# Minibinder Mutants at the SecB Surface

The target is the protein-export protein SecB from Alcanivorax borkumensis, a bacterial chaperone that helps keep proteins ready for export. The binder is a minibinder of 88 residues.

Target sequence: MADEQQQVFQLQRIYLKDTSFECPGAPEVFLQEWKPKVNVQLNNSARRVGEGDEFEVEITVTVTAKDEAEEKTFYLVEVKQAGIFTVKGIDGEERAQLLGAYCPNLLFPYVREVVSDLVAKGSFPQMVLQPINFDALYQQQRDQQQGNAAAAGETVQ

Starting binder sequence: QGHYGGPLIFIFPAGQTADALDRNLEFYVDDYLEHYGLDPDDEDDYEEAAEKIIESQRSYSADPDDEDLFDALRAAMDRLIAKWRARR

Folding the sequences together gives this model.
Amino acid sequence: MADEQQQVFQLQRIYLKDTSFECPGAPEVFLQEWKPKVNVQLNNSARRVGEGDEFEVEITVTVTAKDEAEEKTFYLVEVKQAGIFTVKGIDGEERAQLLGAYCPNLLFPYVREVVSDLVAKGSFPQMVLQPINFDALYQQQRDQQQGNAAAAGETVQ
Amino acid sequence: QGHYGGPLIFIFPAGQTADALDRNLEFYVDDYLEHYGLDPDDEDDYEEAAEKIIESQRSYSADPDDEDLFDALRAAMDRLIAKWRARR
């Protein structure tokens, strides 16, 4: 029957899609005082896998640690952490919320662990990422899209 | 501008000292300017980058009521802008 909808939301797989660590200034960089400038950036995305009900959600985190003059690099880290989720019987904005907020929230602890582990393996002081409110981040991005449409002079609607 | 719809989000490491916060904020601003093709010698562009980075921290913070943290971030921004102006 058309109204007999079974809603499915299920994590199928979590995987480290890509990871890198570089210490281009080794060994000389270890002779310097540890006073780094650290830049941590995050990007996330989702896409349908094939033509079914499965989606890949991916978080990419990049970490760059440089000296105060930004002339020497202590380390570079890149982590792409992903998961495959079945989302069936849920679409539109509800699905967008799951893929854009709930799924990244599930994956983020794995990203935090990998980043900390790679930095420690480079023989650098502990680095821990702050937790993020992915629901708030998702809502911010949506509000900006609506605000941009209004600012473009389409407010008469 | 005002369109953070891309996946680029700046995250500060946990437990930063004020001095580390200043250094990290400066790096974020430099990277923001480069990423968006903005002019690092233009005062309006530099101030905009700094303000957007700070505003975004509150918007996706796990603890948006931590006023001590956000006061520290604002103070760091003010110090950074003053430092930038002094170099002109």

The binder meets SecB in three places. Its loop from Ile9 to Ala14 runs beside the target's strand residues Val40 and Leu42 and its loop residues Met127 and Val128. Its first helix, from Arg23 to Asp31, lies over the target's Lys35 to Val40, near the acidic Glu68 and Glu70. Its second helix brings Ser59 and Tyr60 to the target's Ile132, Asn133, Leu137 and Gln140.

Structures and outcomes here are both computed: each shift in binding is a forecast that no experiment has checked. Every mutant is compared with the best design so far, which at first is the starting design.

## 1. Ile9 and Phe27

What happens with threonine in place of Ile9, in the loop, and tyrosine in place of Phe27, in helix 1?

Prediction: the modelled interaction gets weaker, so the starting design stays. Ile9 packs on the target's Leu42 and Leu137 and pairs with Leu42 through the backbone; Phe27 covers the target's Lys37, Val38, Asn39, Thr64 and Lys66. Neither new residue is placed reliably. Threonine is smaller and more polar than isoleucine, which probably suits two leucines less well.

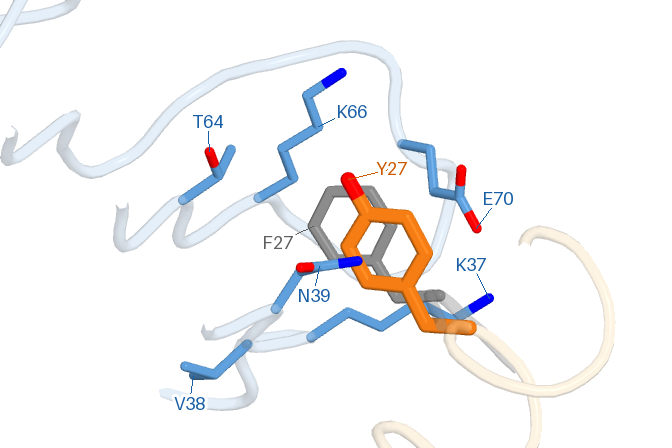
Close-up of tyrosine (orange) in place of Phe27 (gray), with the target's Lys37, Val38, Asn39, Thr64, Lys66 and Glu70 in blue. The close-ups each come from a single predicted structure, whose polar contacts are dashed; a bond that most other predictions lack is treated as absent in the text.

## 2. Glu26 and Tyr28

Both edits fall in helix 1: lysine in place of Glu26 and histidine in place of Tyr28. How does the mutant fare?

Prediction: it loses ground, with a weaker modelled interaction, and is not carried forward. Glu26 forms a salt bridge with the target's Lys37. Tyr28 packs on the target's Asn39 and hydrogen-bonds to the backbone of Val40. The model gives no dependable position for either replacement. Lysine at 26 would likely repel Lys37, though the mutant cannot show which edit matters more.

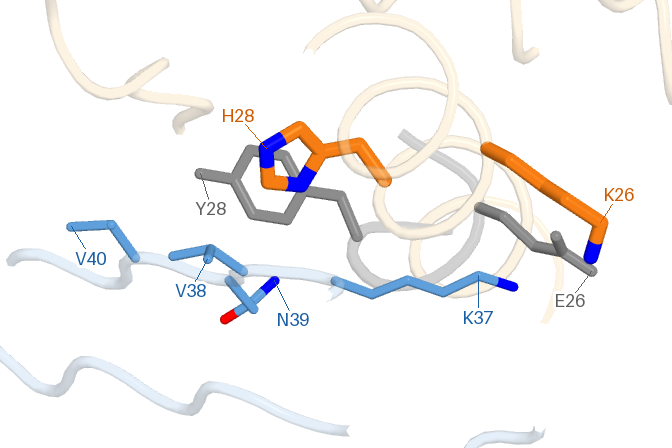
Close-up of histidine in place of Tyr28 and lysine in place of Glu26, with the target's Lys37, Val38, Asn39 and Val40.

## 3. Tyr4 and Tyr60

Two tyrosines change: arginine in place of Tyr4, near the start of the chain, and lysine in place of Tyr60, in helix 2. Is the result better?

Prediction: no, the modelled interaction gets weaker and the best design so far is unchanged. Tyr4 has no steady contact with the target in this design. Tyr60 packs on the target's Ile132 and Leu137 and pairs with Asn133 through the backbone. The mutant's own contacts cannot be read with confidence. A charged lysine is probably a poor substitute for an aromatic ring beside isoleucine and leucine.

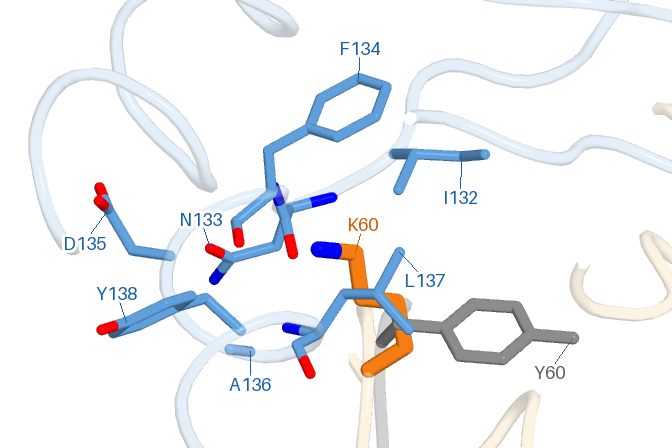
Close-up of lysine in place of Tyr60, laid onto the earlier design's pose, with target residues Ile132 to Tyr138.

## 4. Leu8 and Arg23

What follows from methionine in place of Leu8, in the loop, and glutamate in place of Arg23, in helix 1?

Prediction: a weaker modelled interaction, so this mutant is dropped. Leu8 only grazes the target's Gln41. Arg23 does more, packing on the target's Lys35, Lys37 and Glu68 and hydrogen-bonding to the backbone of Pro36, despite sitting close to the like charge of Lys35. Neither new side chain has a trustworthy placement. Glutamate would probably be repelled by Glu68.

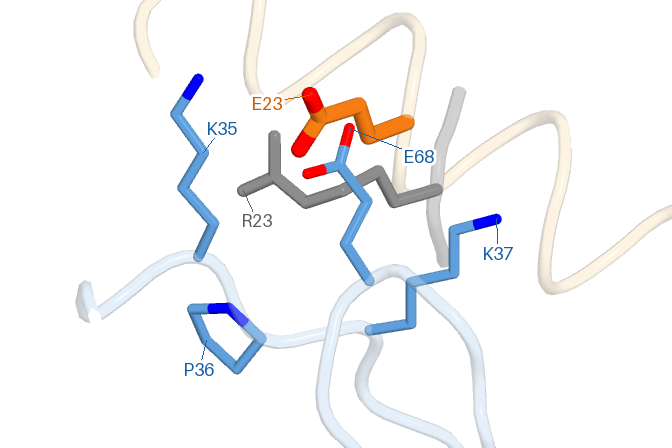
Close-up of glutamate in place of Arg23, with the target's Lys35, Pro36, Lys37 and Glu68.

## 5. Phe10 and Pro13

Leucine in place of Phe10 and arginine in place of Pro13 both alter the binder's loop. Which way does binding move?

Prediction: downward; the modelled interaction gets weaker and the starting design remains the reference. Phe10 packs on the target's Gln41 and Pro13 on the target's Met127, while the mutant's contacts stay unresolved. Arginine sets a charge beside nonpolar methionine, a likely cost, but the two edits are not separated here.

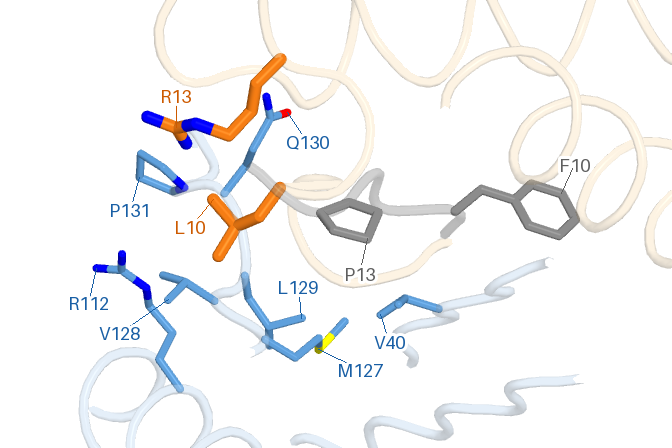
Close-up of arginine in place of Pro13 and leucine in place of Phe10, laid onto the earlier design's pose, with the target's Val40, Arg112 and Met127 to Pro131.

## 6. Arg23 and Ala62

Can lysine in place of Arg23 and tryptophan in place of Ala62, in the loop after helix 2, improve the design?

Prediction: not together, since the modelled interaction gets weaker and nothing is carried forward. Arg23 has the contacts with Lys35, Pro36, Lys37 and Glu68 described above; Ala62 packs on the target's Pro131. No firm pose emerges for either new residue. Tryptophan is far larger than alanine and may not fit where the small residue sits.

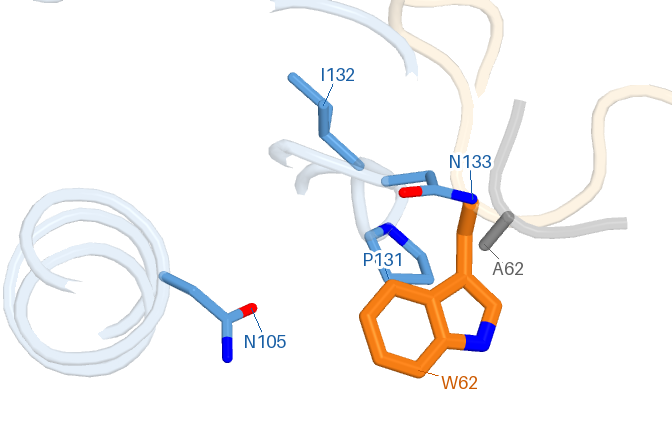
Close-up of tryptophan in place of Ala62, laid onto the earlier design's pose, with the target's Asn105, Pro131, Ile132 and Asn133.

## 7. Asp31 and Tyr60

Consider lysine in place of Asp31, in helix 1, with valine in place of Tyr60, in helix 2. Does the pair help?

Prediction: the pair leaves the modelled interaction weaker, and the best design so far stands. Asp31 hydrogen-bonds to the target's Gln41, and Tyr60 packs on Ile132 and Leu137. Both replacements are left without a settled position. Valine is nonpolar but much smaller than tyrosine, so it probably covers less of the target's surface.

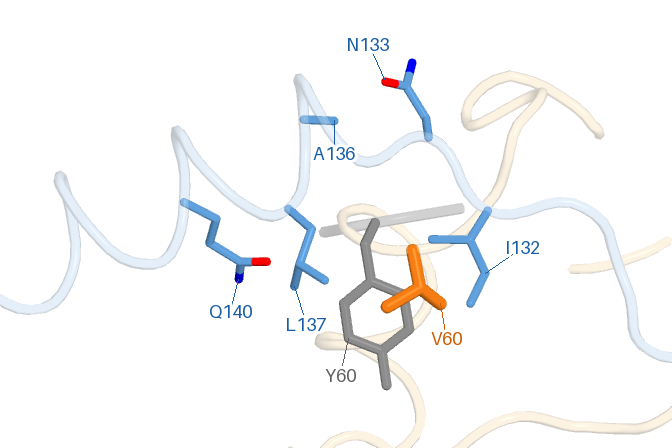
Close-up of valine in place of Tyr60, with the target's Ile132, Asn133, Ala136, Leu137 and Gln140.

## 8. Gly2 and Gly5

Two glycines near the start of the chain change: aspartate in place of Gly2 and glutamine in place of Gly5. What is the effect?

Prediction: the modelled interaction gets far stronger, and this mutant becomes the best design so far. Neither glycine has a steady contact. Asp2 now forms a salt bridge and a backbone pairing with the target's Arg48, while Gln5 makes only light contact with the target. Nearby, the binder's Tyr4 gains a backbone pairing with Ala46 and packs on Gly100 and Tyr138. Opposite charges at Asp2 and Arg48 plausibly help, though the edits are not tested apart.

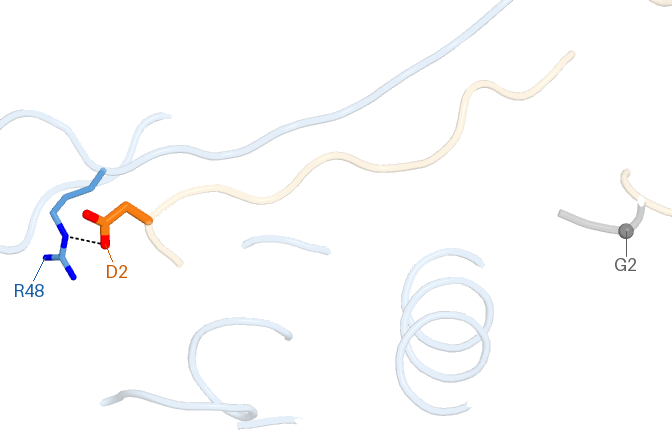
Close-up of aspartate in place of Gly2, with the old binder laid onto the new pose and the target's Arg48.

## 9. Asp2 and Phe12

Now glutamate takes the place of Asp2, and asparagine the place of Phe12, in the loop. Does the design hold?

Prediction: no; the modelled interaction gets far weaker, and both edits are discarded. Asp2 has its salt bridge with the target's Arg48, while Phe12 just brushes Gln130. Neither replacement is confidently placed. Glutamate carries the same charge as aspartate, so charge alone does not explain the loss, and the contacts do not show which edit is responsible.

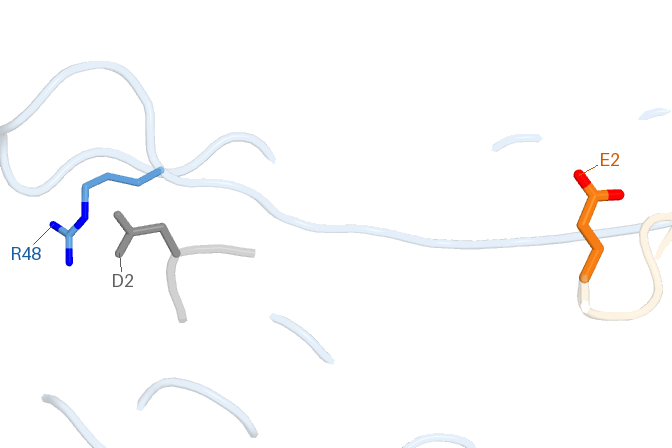
Close-up of glutamate in place of Asp2, laid onto the earlier design's pose, with the target's Arg48.

## 10. Ala14 and Arg23

What do threonine in place of Ala14, in the loop, and lysine in place of Arg23, in helix 1, do together?

Prediction: they make the modelled interaction weaker, and the best design so far is kept. Thr14 retains the backbone pairing with the target's Val128 and adds a side-chain bond to that backbone, plus packing on Gln130. Lys23 keeps only Glu68, by a salt bridge, and loses Lys35, Pro36 and Lys37. The binder's Glu26 also loses its salt bridge with Lys37. Lysine's smaller head group probably cannot replace all of arginine's contacts.

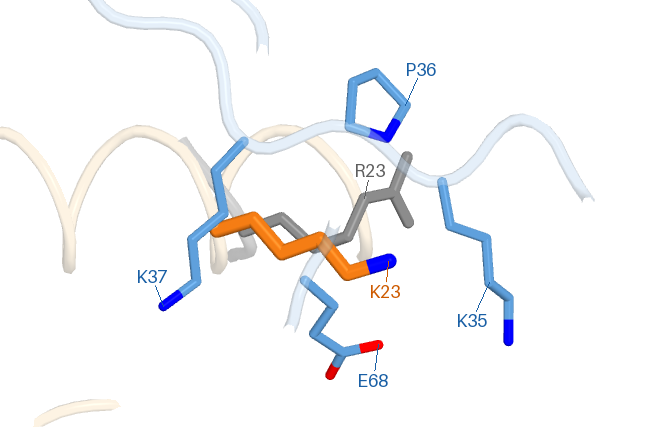
Close-up of lysine in place of Arg23, with the target's Lys35, Pro36, Lys37 and Glu68.

## 11. His3 and Asn24

Methionine in place of His3, in the first strand, is joined by threonine in place of Asn24, in helix 1. Is there a net change?

Prediction: hardly any; the modelled interaction stays about level, and the mutant is not adopted. Met3 keeps its packing on the target's Arg47, adds Phe55 and pairs with Ala46 through the backbone. Thr24 loses Asn24's hydrogen bond to the backbone of Val38, and the binder's Asp2 loses its contacts with Arg48. The gains and losses may roughly cancel.

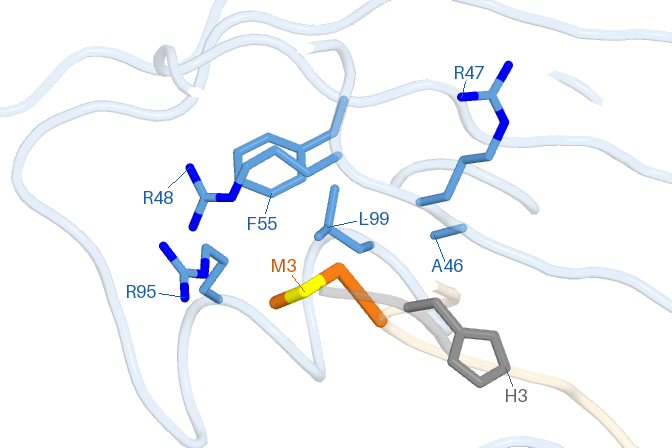
Close-up of methionine in place of His3, with the target's Ala46, Arg47, Arg48, Phe55, Arg95 and Leu99.

## 12. Leu8 and Phe10

Suppose tyrosine replaces Leu8 and leucine replaces Phe10, both in the loop. Where does the mutant land?

Prediction: about level with the best design so far, which keeps its place. Leu8 packs on the target's Gln41, whereas Tyr8 packs on Asn43. Leu10 still packs on Gln41, as Phe10 does. The binder's Asp31 swaps its hydrogen bond from Gln41 to Asn39. Leucine is probably nonpolar and large enough to do much of phenylalanine's work here.

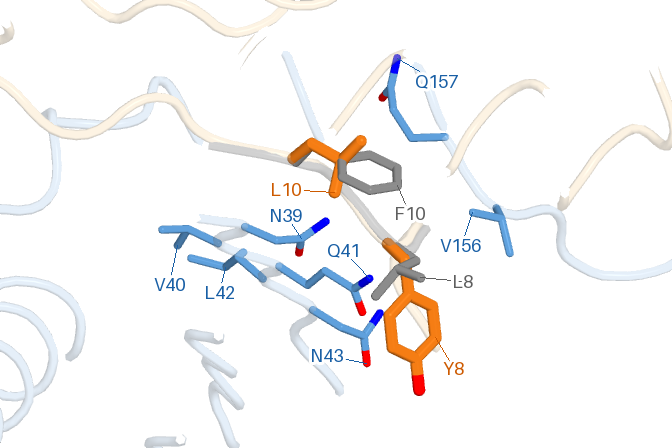
Close-up of tyrosine in place of Leu8 and leucine in place of Phe10, with the target's Asn39 to Asn43, Val156 and Gln157.

## 13. Tyr4 and Gly6

How does the design respond to arginine in place of Tyr4, in the first strand, and aspartate in place of Gly6, in the loop that follows?

Prediction: badly, with a far weaker modelled interaction, so neither edit is retained. Tyr4 now packs on the target's Gly100 and Tyr138 and pairs with Ala46; Gly6 pairs with Asn44 through the backbone. The mutant has no reliable contacts to compare. Losing tyrosine's aromatic ring beside Tyr138 is a likely part of the cost, but aspartate's share is unknown.

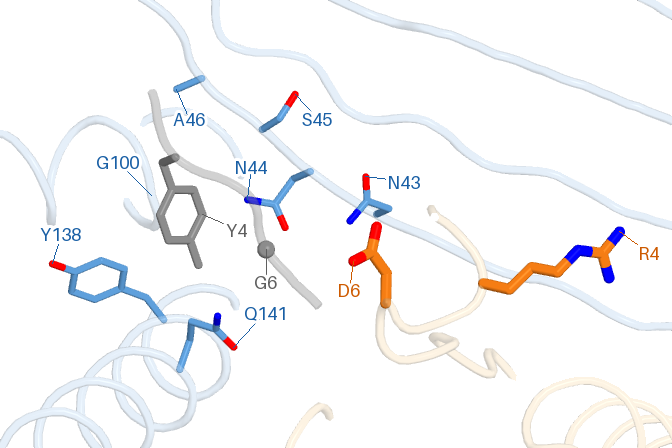
Close-up of arginine in place of Tyr4 and aspartate in place of Gly6, laid onto the earlier design's pose, with the target's Asn43 to Ala46, Gly100, Tyr138 and Gln141.

## 14. Ser59 and Tyr60

In helix 2, glutamine goes in place of Ser59 and phenylalanine in place of Tyr60. What changes?

Prediction: overall very little; the modelled interaction is about as strong as before, and the best design so far stays. Gln59 packs on the target's Gln140, where Ser59 makes a hydrogen bond. Phe60 keeps the backbone pairing with Asn133 and the packing on Leu137, and also reaches Ala136 and Gln140. Phenylalanine preserves the aromatic ring, which probably explains why position 60 tolerates it.

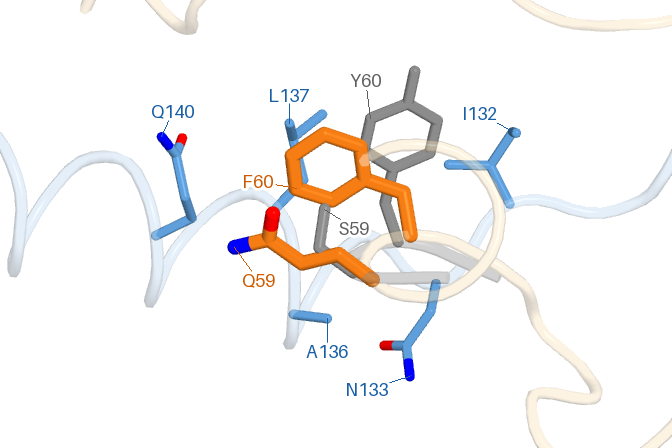
Close-up of phenylalanine in place of Tyr60 and glutamine in place of Ser59, with the target's Ile132, Asn133, Ala136, Leu137 and Gln140.

## 15. Gly6 and Asp31

Histidine is placed at two sites, in place of Gly6, in the loop, and in place of Asp31, in helix 1. Does either site's contact survive?

Prediction: the modelled interaction gets far weaker, no dependable contact is seen at either site, and the mutant is set aside. Gly6 pairs with the target's Asn44 through the backbone, and Asp31 hydrogen-bonds to Gln41. Histidine's bulk may crowd the spot where glycine lies close to the target, though the second edit could contribute.

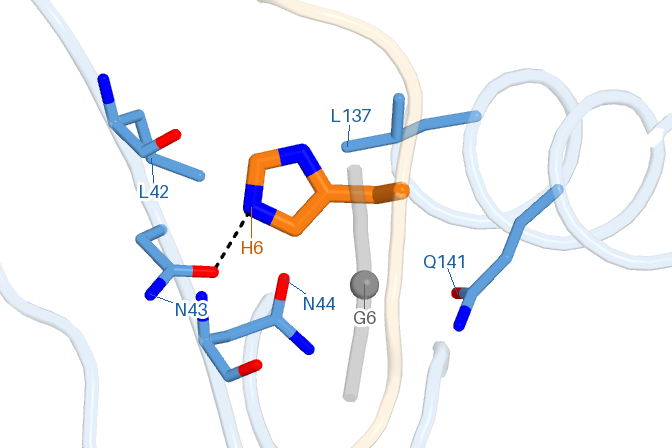
Close-up of histidine in place of Gly6, with the target's Leu42, Asn43, Asn44, Leu137 and Gln141.

## 16. Tyr28 and Ser56

What if alanine takes the place of Tyr28, in helix 1, and aspartate the place of Ser56, in helix 2?

Prediction: the modelled interaction gets stronger, and this mutant is the new best design so far. Yet Ala28 gives up Tyr28's packing on the target's Asn39 and its bond to the backbone of Val40, and Asp56 only skims Gln140. Elsewhere the binder's Gln57 gains a hydrogen bond to Gln130, while Ile9 loses Ile132 and Ile11 loses Leu42. These contacts do not clearly explain the gain.

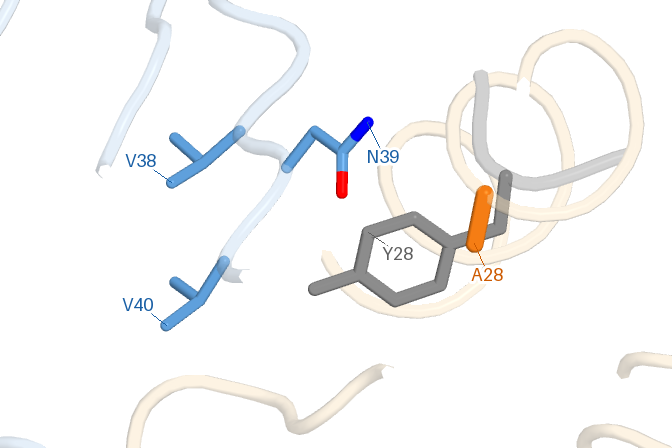
Close-up of alanine in place of Tyr28, with the target's Val38, Asn39 and Val40.

## 17. Pro7 and Asp31

Glycine in place of Pro7, in the loop, comes with arginine in place of Asp31, in helix 1. Better or worse?

Prediction: better; the modelled interaction gets stronger and both edits are carried forward. Pro7 packs on the target's Leu137 and Gln141, while Gly7 makes a backbone hydrogen bond to Gln141. Arg31 trades Asp31's bond with Gln41 for packing on Asn39 and a salt bridge with Glu70. The binder's Glu26 loses its salt bridge with Lys37. Arginine's charge opposite Glu70 plausibly helps, but glycine's share is not isolated.

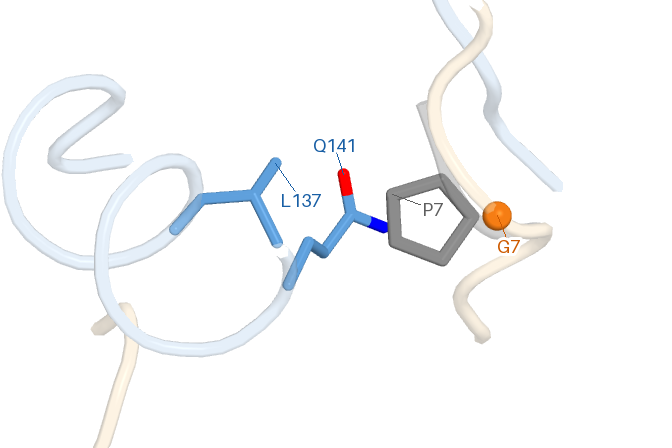
Close-up of glycine in place of Pro7, with the target's Leu137 and Gln141.

## The overall best design

The last mutant is the overall best, with a far stronger modelled interaction than the starting design. It carries Asp2, Gln5, Gly7, Ala28, Arg31 and Asp56.

Final binder sequence: QDHYQGGLIFIFPAGQTADALDRNLEFAVDRYLEHYGLDPDDEDDYEEAAEKIIEDQRSYSADPDDEDLFDALRAAMDRLIAKWRARR

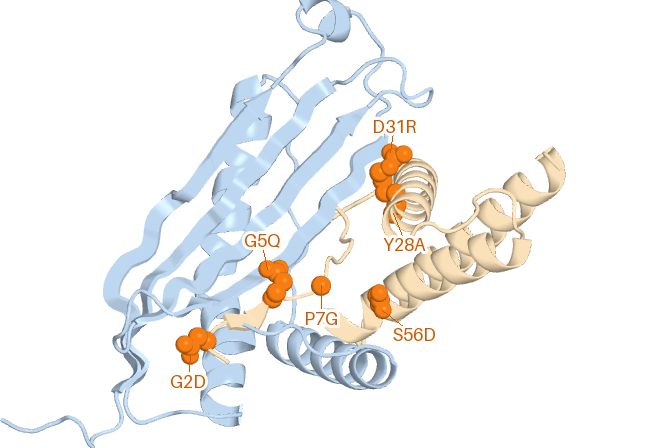
The whole final complex, target pale blue and binder pale orange, with the side chains that differ from the start as orange spheres.

## What this target wants from a binder

The predictions favor a binder whose first strand and loop pair with SecB's backbone. In the final model, Tyr4, Gly6, Ile9 and Ile11 pair with the target's Ala46, Asn44, Leu42 and Val40, while Phe12 and Ala14 pair with Gln130 and Val128. Nonpolar side chains suit positions 9 and 11, although 11 is never edited. Position 6 looks best left as glycine: both larger replacements occur in far weaker mutants, each with a second edit.

Aromatic residues are favored at 4, 27 and 60. At 60, phenylalanine holds level, while lysine and valine appear in weaker mutants. Arginine is favored at 23, beside Glu68 and the backbone of Pro36; glutamate and lysine there appear only in weaker mutants. Arginine also looks useful at 31, facing Glu70, but lysine and histidine there come in losing pairs, so positive charge alone is no guarantee.

Aspartate at 2 arrives with the largest gain, yet one mutant loses its contacts with Arg48 and stays level, so its own value is uncertain. Tyrosine at 28 seems dispensable, as does the salt bridge from Glu26 to Lys37, which the final design lacks. The predictions advise caution with lysine at 26, arginine at 13 and tryptophan at 62, though each was tried only alongside another edit.